The target was a ubiquitin-like domain-containing protein from Kwoniella.

Target sequence: MSGCVDGPTFVEQVRLIFVDKTQNPTHKVWEGCISAYGQLSGIFQRWVDENHPGSPVGQYSFTLDSLQGQPLSGDETCKELDVHSGRKIFAIVWLG

Starting minibinder sequence: QSAAQMTAPERARRRVVIRRRMSIISTLIAILMEMKERVPPGSPEANRLIAMANKLLIMLLELQDLEEELQAEDEREAARAQQQ

Co-folded model of the target and the binder:
Amino acid sequence: MSGCVDGPTFVEQVRLIFVDKTQNPTHKVWEGCISAYGQLSGIFQRWVDENHPGSPVGQYSFTLDSLQGQPLSGDETCKELDVHSGRKIFAIVWLG
Amino acid sequence: QSAAQMTAPERARRRVVIRRRMSIISTLIAILMEMKERVPPGSPEANRLIAMANKLLIMLLELQDLEEELQAEDEREAARAQQQ
Repeated sequence: MSGCVDGPTFVEQVRLIFVDKTQNPTHKVWEGCISAYGQLSGIFQRWVDENHPGSPVGQYSFTLDSLQGQPLSGDETCKELDVHSGRKIFAIVWLG
Repeated sequence: QSAAQMTAPERARRRVVIRRRMSIISTLIAILMEMKERVPPGSPEANRLIAMANKLLIMLLELQDLEEELQAEDEREAARAQQQ
């Protein structure tokens, strides 16, 4: 599980799979971990930093499970959404 | 319907249709975004045009995935034929 850590105060971690549907992906698929109680904006920012450095995170739209899936604002947590490890987040450049 | 379940001629015909639809959708997106530039930023009209363009963008990306799947199957079939 890439990016996940264990320790004496371990908090439930969720491994998410980002599928890059933008024009020029650095990595078509990227995996990261976030606390089940952490807001998703944190892992969205990490994905941008590693895959599209210098781009503002607000340029992207993230959806759960598919391109037509539930849009994610970043204020949600995996616990609130009942999202478990192995779920996919699709990322596109939003037209604005 | 799976690309592997189609014959090569069926995949070729499907790819032509897909490319035509993608071209039309791309043009519609461009038109909608140009129209958005001619109305006040942040207006209800601008927001509706942006929403329509993004729905079309999702359709475009799904068609792109289908075309890539058909191309990948053509490549796999060609590779199998070379091994005979």

All structures and binding outcomes here were predictions, with no experiment behind them.

The first variant changed the binder's methionine 33 to tyrosine and asparagine 54 to methionine. Met33, in helix 1, had rested against target Leu95, while Asn54, in helix 2, had lain against target Trp94 and Leu95 and hydrogen-bonded to the Leu95 backbone. Put simply, the pair was predicted to make the binder stick far less tightly than the starting design, which remained the baseline for further mutations. No reliable bound structure emerged. Methionine cannot reproduce the amide's hydrogen bond and tyrosine may have crowded Leu95, but the two effects could not be separated.

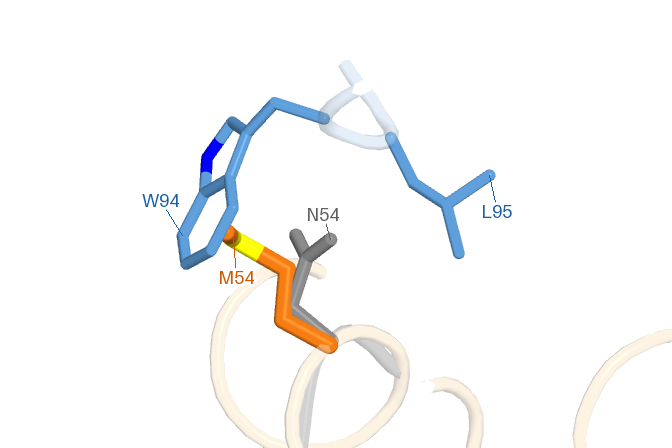
Asparagine 54 to methionine, overlaid on the earlier pose near target Trp94 and Leu95, with the old side chain gray, the new one orange and target residues blue. Dashes in these pictures mark polar contacts in a single prediction; the text counts only contacts that most of the models share.

The next variant combined lysine 36 to leucine with asparagine 54 to phenylalanine. Lys36, in helix 1, had hydrogen-bonded to the backbone of target Gly96, next to Asn54's partner Leu95. Together the mutations strongly disfavored predicted binding and were dropped. The binder's placement became uncertain, plausibly because neither hydrophobic side chain could donate a hydrogen bond to the target backbone.

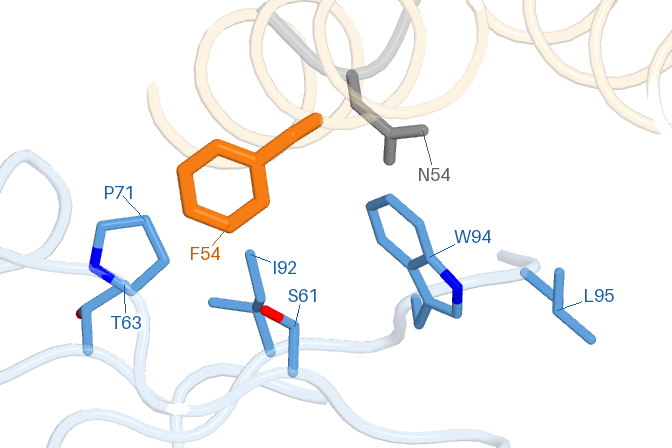
Asparagine 54 to phenylalanine, with target Ile92, Trp94 and Leu95.

Proline 44 to arginine altered a helix 2 residue that had no consistent contact with the target. The predicted change in binding was negligible, and the baseline stood. Arginine made no lasting contact either, so its charge probably had nothing to act on.

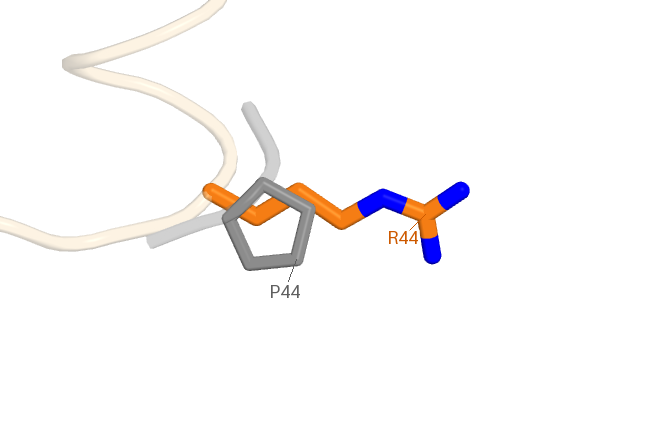
Proline 44 to arginine, with no target residue close enough to draw.

Lysine 36 to aspartate reversed the charge of the side chain that bonded to the backbone of target Gly96. Carrying it, the binder was predicted to bind worse than the baseline, and the mutation was not kept. Asp36 had no stable contact, and binder Ile58 lost touch with target Gln68. Aspartate is short and normally cannot donate a hydrogen bond, which likely made it a poor partner for Gly96 at the end of the modelled chain.

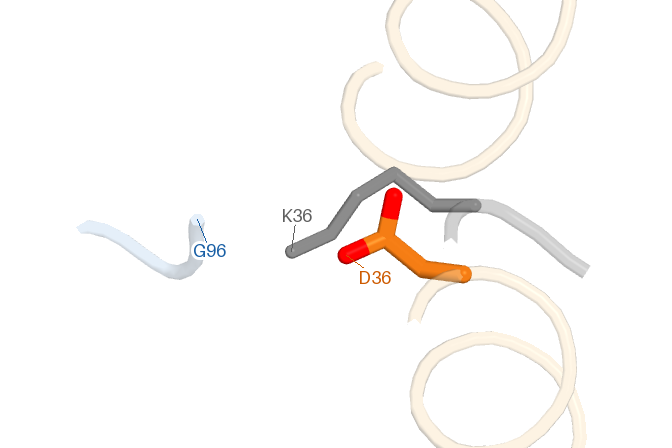
Lysine 36 to aspartate, with target Gly96.

Asparagine 54 to glutamate was paired with leucine 61 to phenylalanine. Asn54 had held target Trp94 and Leu95, and Leu61, further along helix 2, had sat against target Leu67 and Ile92. In short, the binder was expected to stick far less tightly, so both were discarded. The complex could not be modelled with confidence. Either a charge beside the target backbone or an oversized ring against the aliphatic patch could have been responsible.

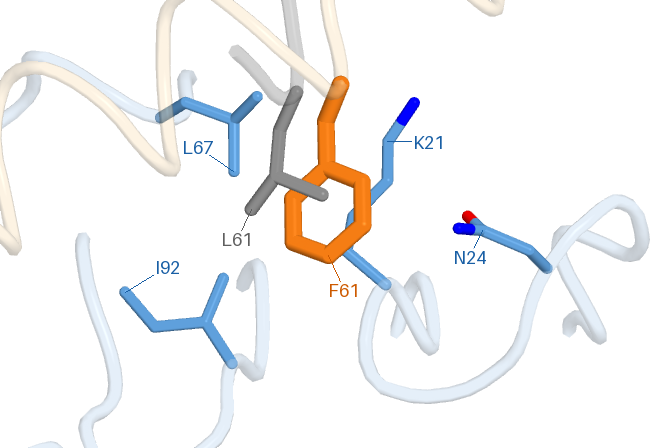
Leucine 61 to phenylalanine, with target Lys21, Asn24, Leu67 and Ile92.

Isoleucine 50 to serine replaced a helix 2 side chain that had leaned on target Gly96. This mutation within the binding region heavily disfavored predicted binding and was rejected. Ser50 only grazed target Leu95 and Gly96, and binder Lys36 lost its hydrogen bond to Gly96. Isoleucine's hydrophobic bulk probably supported the end of the target chain in a way that small, polar serine could not.

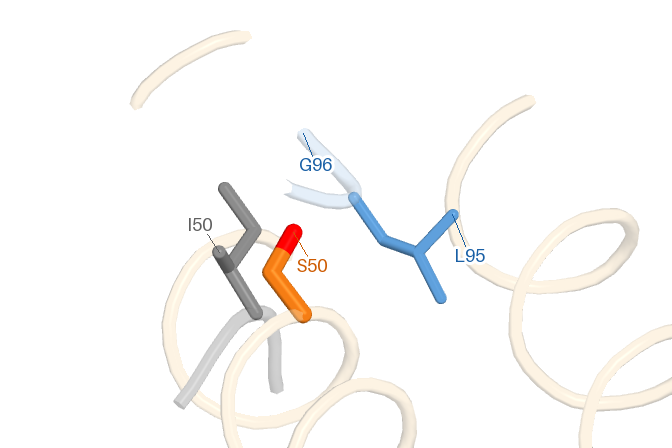
Isoleucine 50 to serine, with target Leu95 and Gly96.

Leucine 57 to asparagine changed a helix 2 residue that had lain against target Leu95. The predicted change in binding was an increase, and this variant became the baseline. Asn57 still touched Leu95. Binder Ile50 gained contact with target Trp94, and binder Ile58 traded target Gln68 for Ile92. The slightly smaller side chain may have let the helix settle more closely along this stretch of the target, although no new hydrogen bond appeared to explain a preference for an amide.

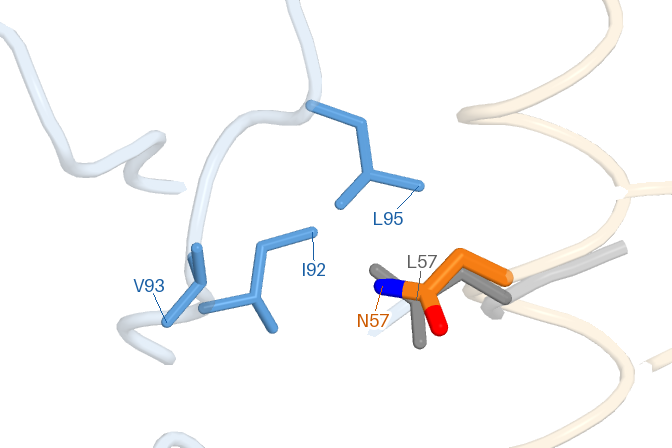
Leucine 57 to asparagine, with target Ile92, Val93 and Leu95.

On that background, methionine 33 to isoleucine was combined with asparagine 54 to leucine. Both original residues had touched target Leu95, with Asn54 also contacting Trp94. With these mutations, the binder was predicted to bind far worse than the baseline, and neither was retained. No dependable binding mode was found. Leucine roughly matches asparagine's shape but lacks its amide, suggesting that shape alone was insufficient, though the branched Ile33 could also have contributed.

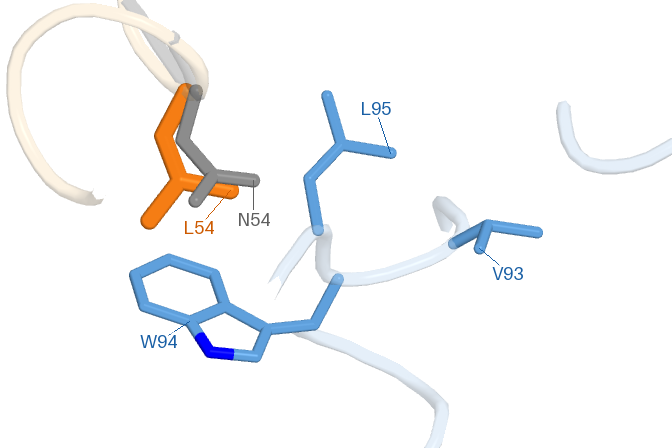
Asparagine 54 to leucine, overlaid on the earlier pose beside target Val93, Trp94 and Leu95.

Another variant changed asparagine 54 to aspartate and glutamate 68 to aspartate. Asn54 had bonded to the backbone of target Leu95, whereas binder Glu68, in helix 2, had only brushed target His27. Put plainly, the modelled binder stuck far less tightly, and the baseline was kept. Its position on the target was unresolved. Aspartate at 54 preserved the size but replaced a hydrogen bond donor with a negative charge, a likely problem beside backbone carbonyls, although that mutation was not tested alone.

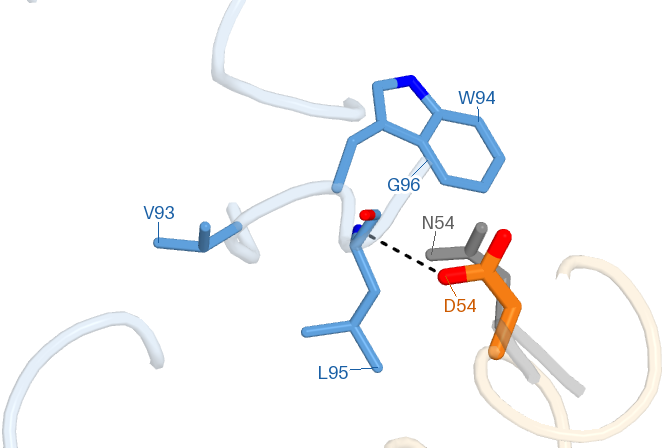
Asparagine 54 to aspartate, with target Val93, Trp94, Leu95 and Gly96.

Glutamine 5 to glutamate fell in a loop near the binder's N-terminus, where Gln5 had made no regular target contact. It had a neutral influence on predicted binding and was not adopted. Glu5 also stayed clear of the target, presumably too distant for its charge to matter.

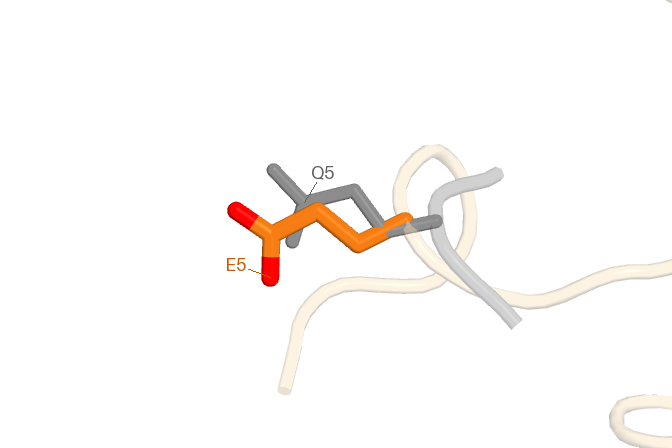
Glutamine 5 to glutamate, with no target residue within drawing range.

Isoleucine 29 to asparagine came with glutamate 68 to leucine. Binder Ile29, in helix 1, had lightly touched target Leu95, and binder Glu68 had been just within reach of target His27. The computed change in binding was a large decrease, so the pair was set aside. There was no trustworthy docked structure, and such faint original contacts did not explain the loss. A polar residue at 29 might have disturbed packing between the binder's helices, but neither mutation was isolated.

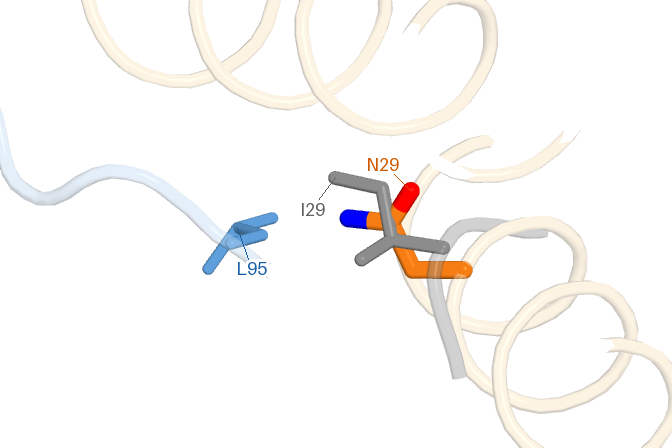
Isoleucine 29 to asparagine, overlaid on the earlier pose near target Leu95.

Isoleucine 25 to leucine exchanged isomers at a helix 1 position with no persistent target contact. Carrying leucine, the binder was predicted to bind like the baseline, which stayed in place. Leu25 did not engage the target either, and its similar size and hydrophobicity probably left the helix undisturbed.

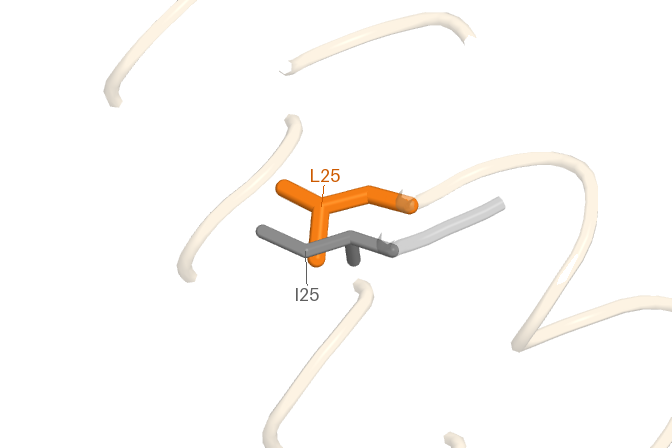
Isoleucine 25 to leucine, with no target residue near enough to show.

Lysine 36 to glutamate was tried with leucine 61 to arginine. In this baseline Lys36 only skimmed target Gly96, while Leu61 covered target Leu67 and Ile92. Simply put, the predicted grip on the target became far weaker, and both mutations were abandoned. No convincing complex formed in the prediction. Arginine would have brought a charge onto a hydrophobic patch, near the like-charged target Lys21, and an acid at 36 had already been unfavorable, so both may have contributed.

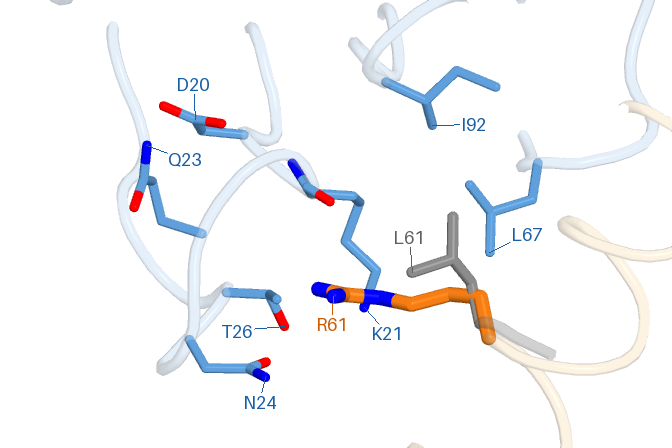
Leucine 61 to arginine, overlaid on the earlier pose among target Lys21, Asn24, Leu67 and Ile92.

Asparagine 54 to tyrosine was then made alone, at the residue that lay against target Trp94 and bonded to the Leu95 backbone. This mutation sharply disfavored predicted binding and was not carried forward. The binder no longer had a well-defined place on the target, showing that a change at 54 was enough to disrupt the modelled interface. The ring was probably too large, with its hydroxyl too far out to stand in for the amide.

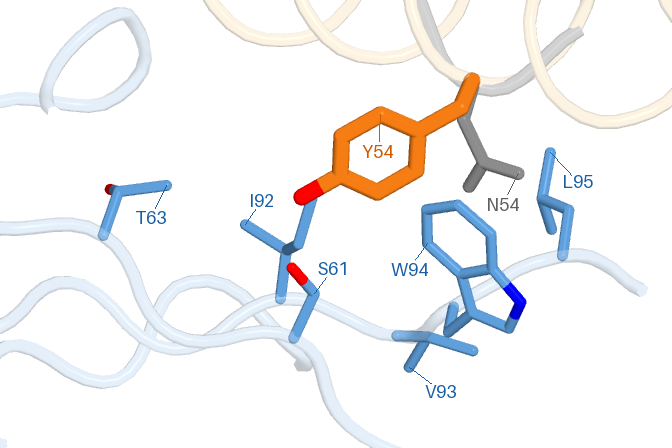
Asparagine 54 to tyrosine, overlaid on the earlier pose with target Ile92, Val93, Trp94 and Leu95.

Glutamine 64 to arginine lengthened a helix 2 side chain that had made glancing contact with target Asn24. The predicted change in binding was essentially none, so Gln64 stayed. Arg64 hydrogen-bonded to the backbones of target Lys21 and Gln23 and lay against Asn24, but binder Ile58 lost contact with target Ile92. The polar gains at the edge may have been offset by poorer hydrophobic packing.

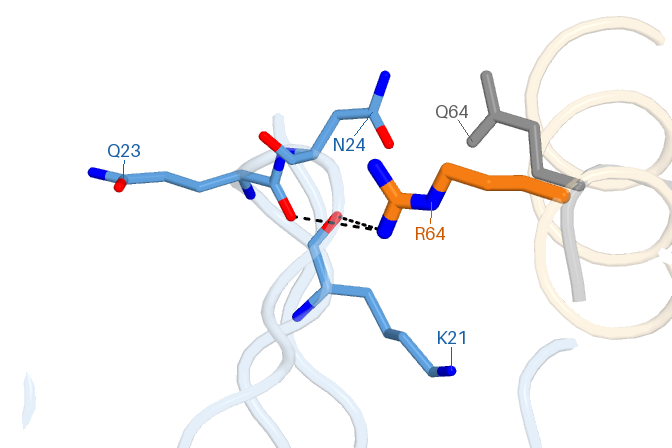
Glutamine 64 to arginine, with target Lys21, Gln23 and Asn24.

Glutamate 62 to valine was combined with glutamate 68 to alanine, both in helix 2. Glu62 had touched and hydrogen-bonded to target Gln68, and binder Glu68 had marginally contacted target His27. Carrying both, the binder was predicted to bind better than the baseline and replaced it. Val62 nestled against target Leu67 and Gln68, while Ala68 had no sustained contact. Valine may have extended the hydrophobic cover of Leu67 enough to outweigh the lost hydrogen bond, but helix-favoring alanine or the reduced negative charge could also have helped.

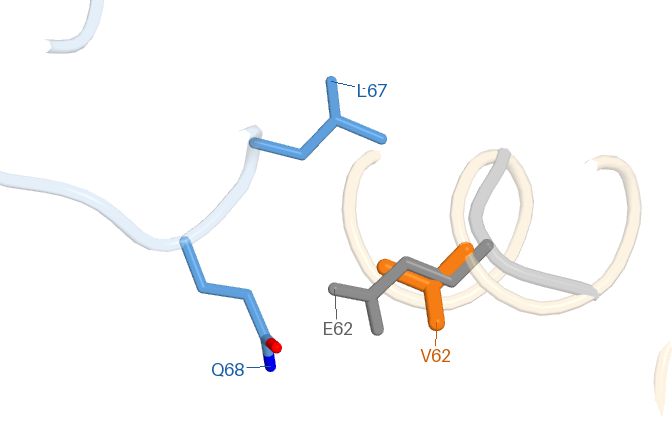
Glutamate 62 to valine, with target Leu67 and Gln68.

The following variant changed methionine 33 to phenylalanine and asparagine 54 to tyrosine, two residues that had both contacted target Leu95. In plain terms, the binder was predicted to hold on far less tightly, and the baseline was unchanged. Its docking was unreliable. Tyr54 alone had done the same to the previous baseline, so the result revealed little about Phe33.

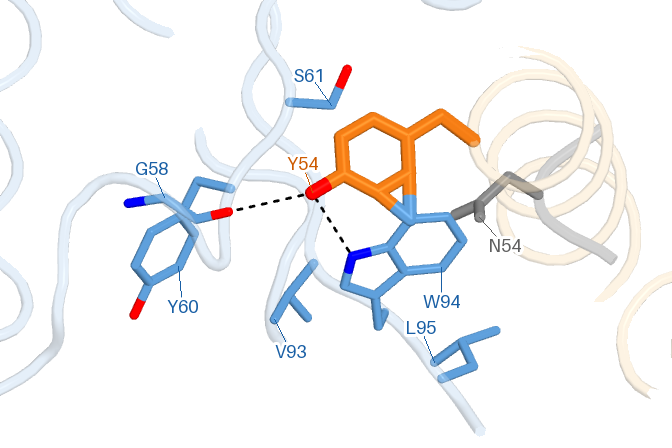
Asparagine 54 to tyrosine, with target Ser61, Val93, Trp94 and Leu95.

Isoleucine 50 to valine was paired with isoleucine 58 to lysine. Ile50 had rested on target Trp94 and Gly96, and Ile58 on target Leu67 and Ile92. These mutations in the binding region disfavored predicted binding and were left out. Val50 kept both partners, but Lys58 retained only Ile92, and binder Val62 lost target Gln68. That pattern suggested lysine was a poor cover for the hydrophobic patch, though a cost from the smaller valine could not be excluded.

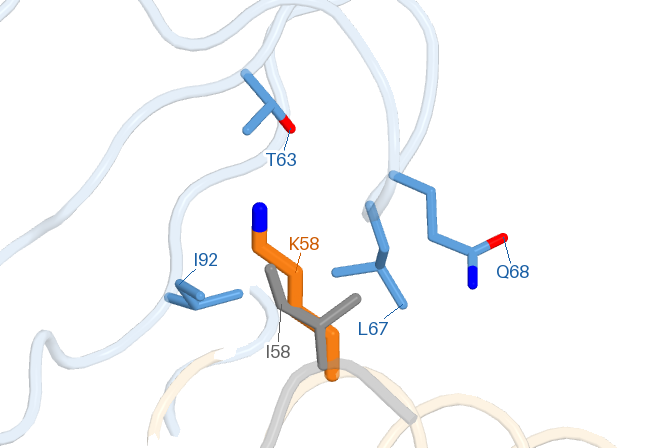
Isoleucine 58 to lysine, with target Thr63, Leu67, Gln68 and Ile92.

Asparagine 54 to phenylalanine, this time alone, replaced the amide that contacted target Trp94 and the Leu95 backbone. The predicted change in binding was a steep decrease, and Asn54 was retained. No credible bound arrangement remained. As with every other replacement here, the likely problem was the loss of a compact, neutral hydrogen-bonding group, which an aromatic ring apparently could not offset even beside Trp94.

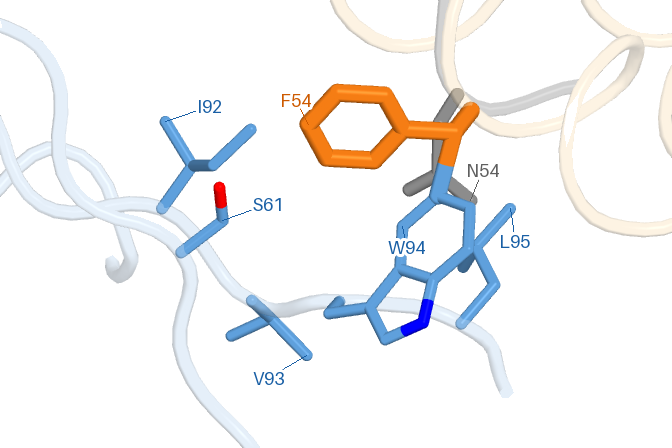
Asparagine 54 to phenylalanine, with target Ile92, Val93, Trp94 and Leu95.

The best design overall carried leucine 57 to asparagine, glutamate 62 to valine and glutamate 68 to alanine. Its interface was modelled with confidence, and its predicted binding was far better than that of the starting design.

Final sequence: QSAAQMTAPERARRRVVIRRRMSIISTLIAILMEMKERVPPGSPEANRLIAMANKLNIMLLVLQDLEAELQAEDEREAARAQQQ

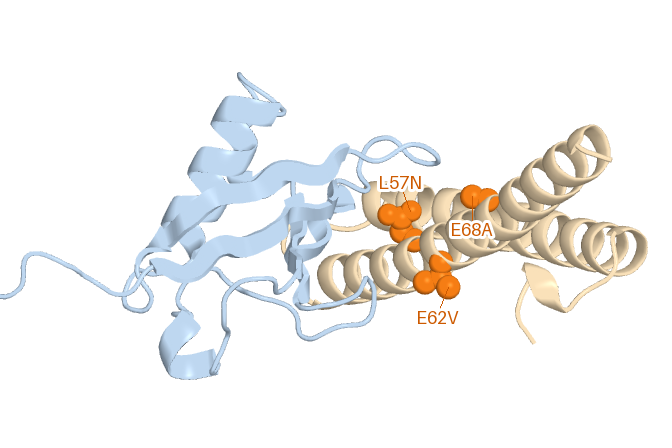
The whole final complex, with the target pale blue, the binder pale orange and side chains that differ from the start as orange spheres.

Against this target, the predictions favored a binder that held the stretch from Ile92 to Gly96 and covered nearby Leu67, mostly through helix 2. The clearest requirement was binder Asn54, bonded to the backbone of target Leu95, as every variant that replaced it fared far worse. Position 50 needed hydrophobic bulk against target Trp94 and Gly96, and asparagine was preferred to leucine at 57. Binder Met33 also contacted target Leu95 but was never changed alone.

Aliphatic binder residues Ile58, Leu61 and Val62 suited the patch formed by target Leu67 and Ile92, with Val62 favored in combination with Ala68. At the polar edge, binder Gln64 hydrogen-bonded to target Asn24, and binder Asp65 formed a salt bridge with target Lys21. The predictions argued against replacing Asn54, putting serine at 50 or placing an acid at 36 and, less certainly because these came in pairs, against a positive charge at 58 or 61, a ring at 61 or a polar residue at 29. The mutations tried away from the interface, at 5, 25 and 44, offered no predicted gain.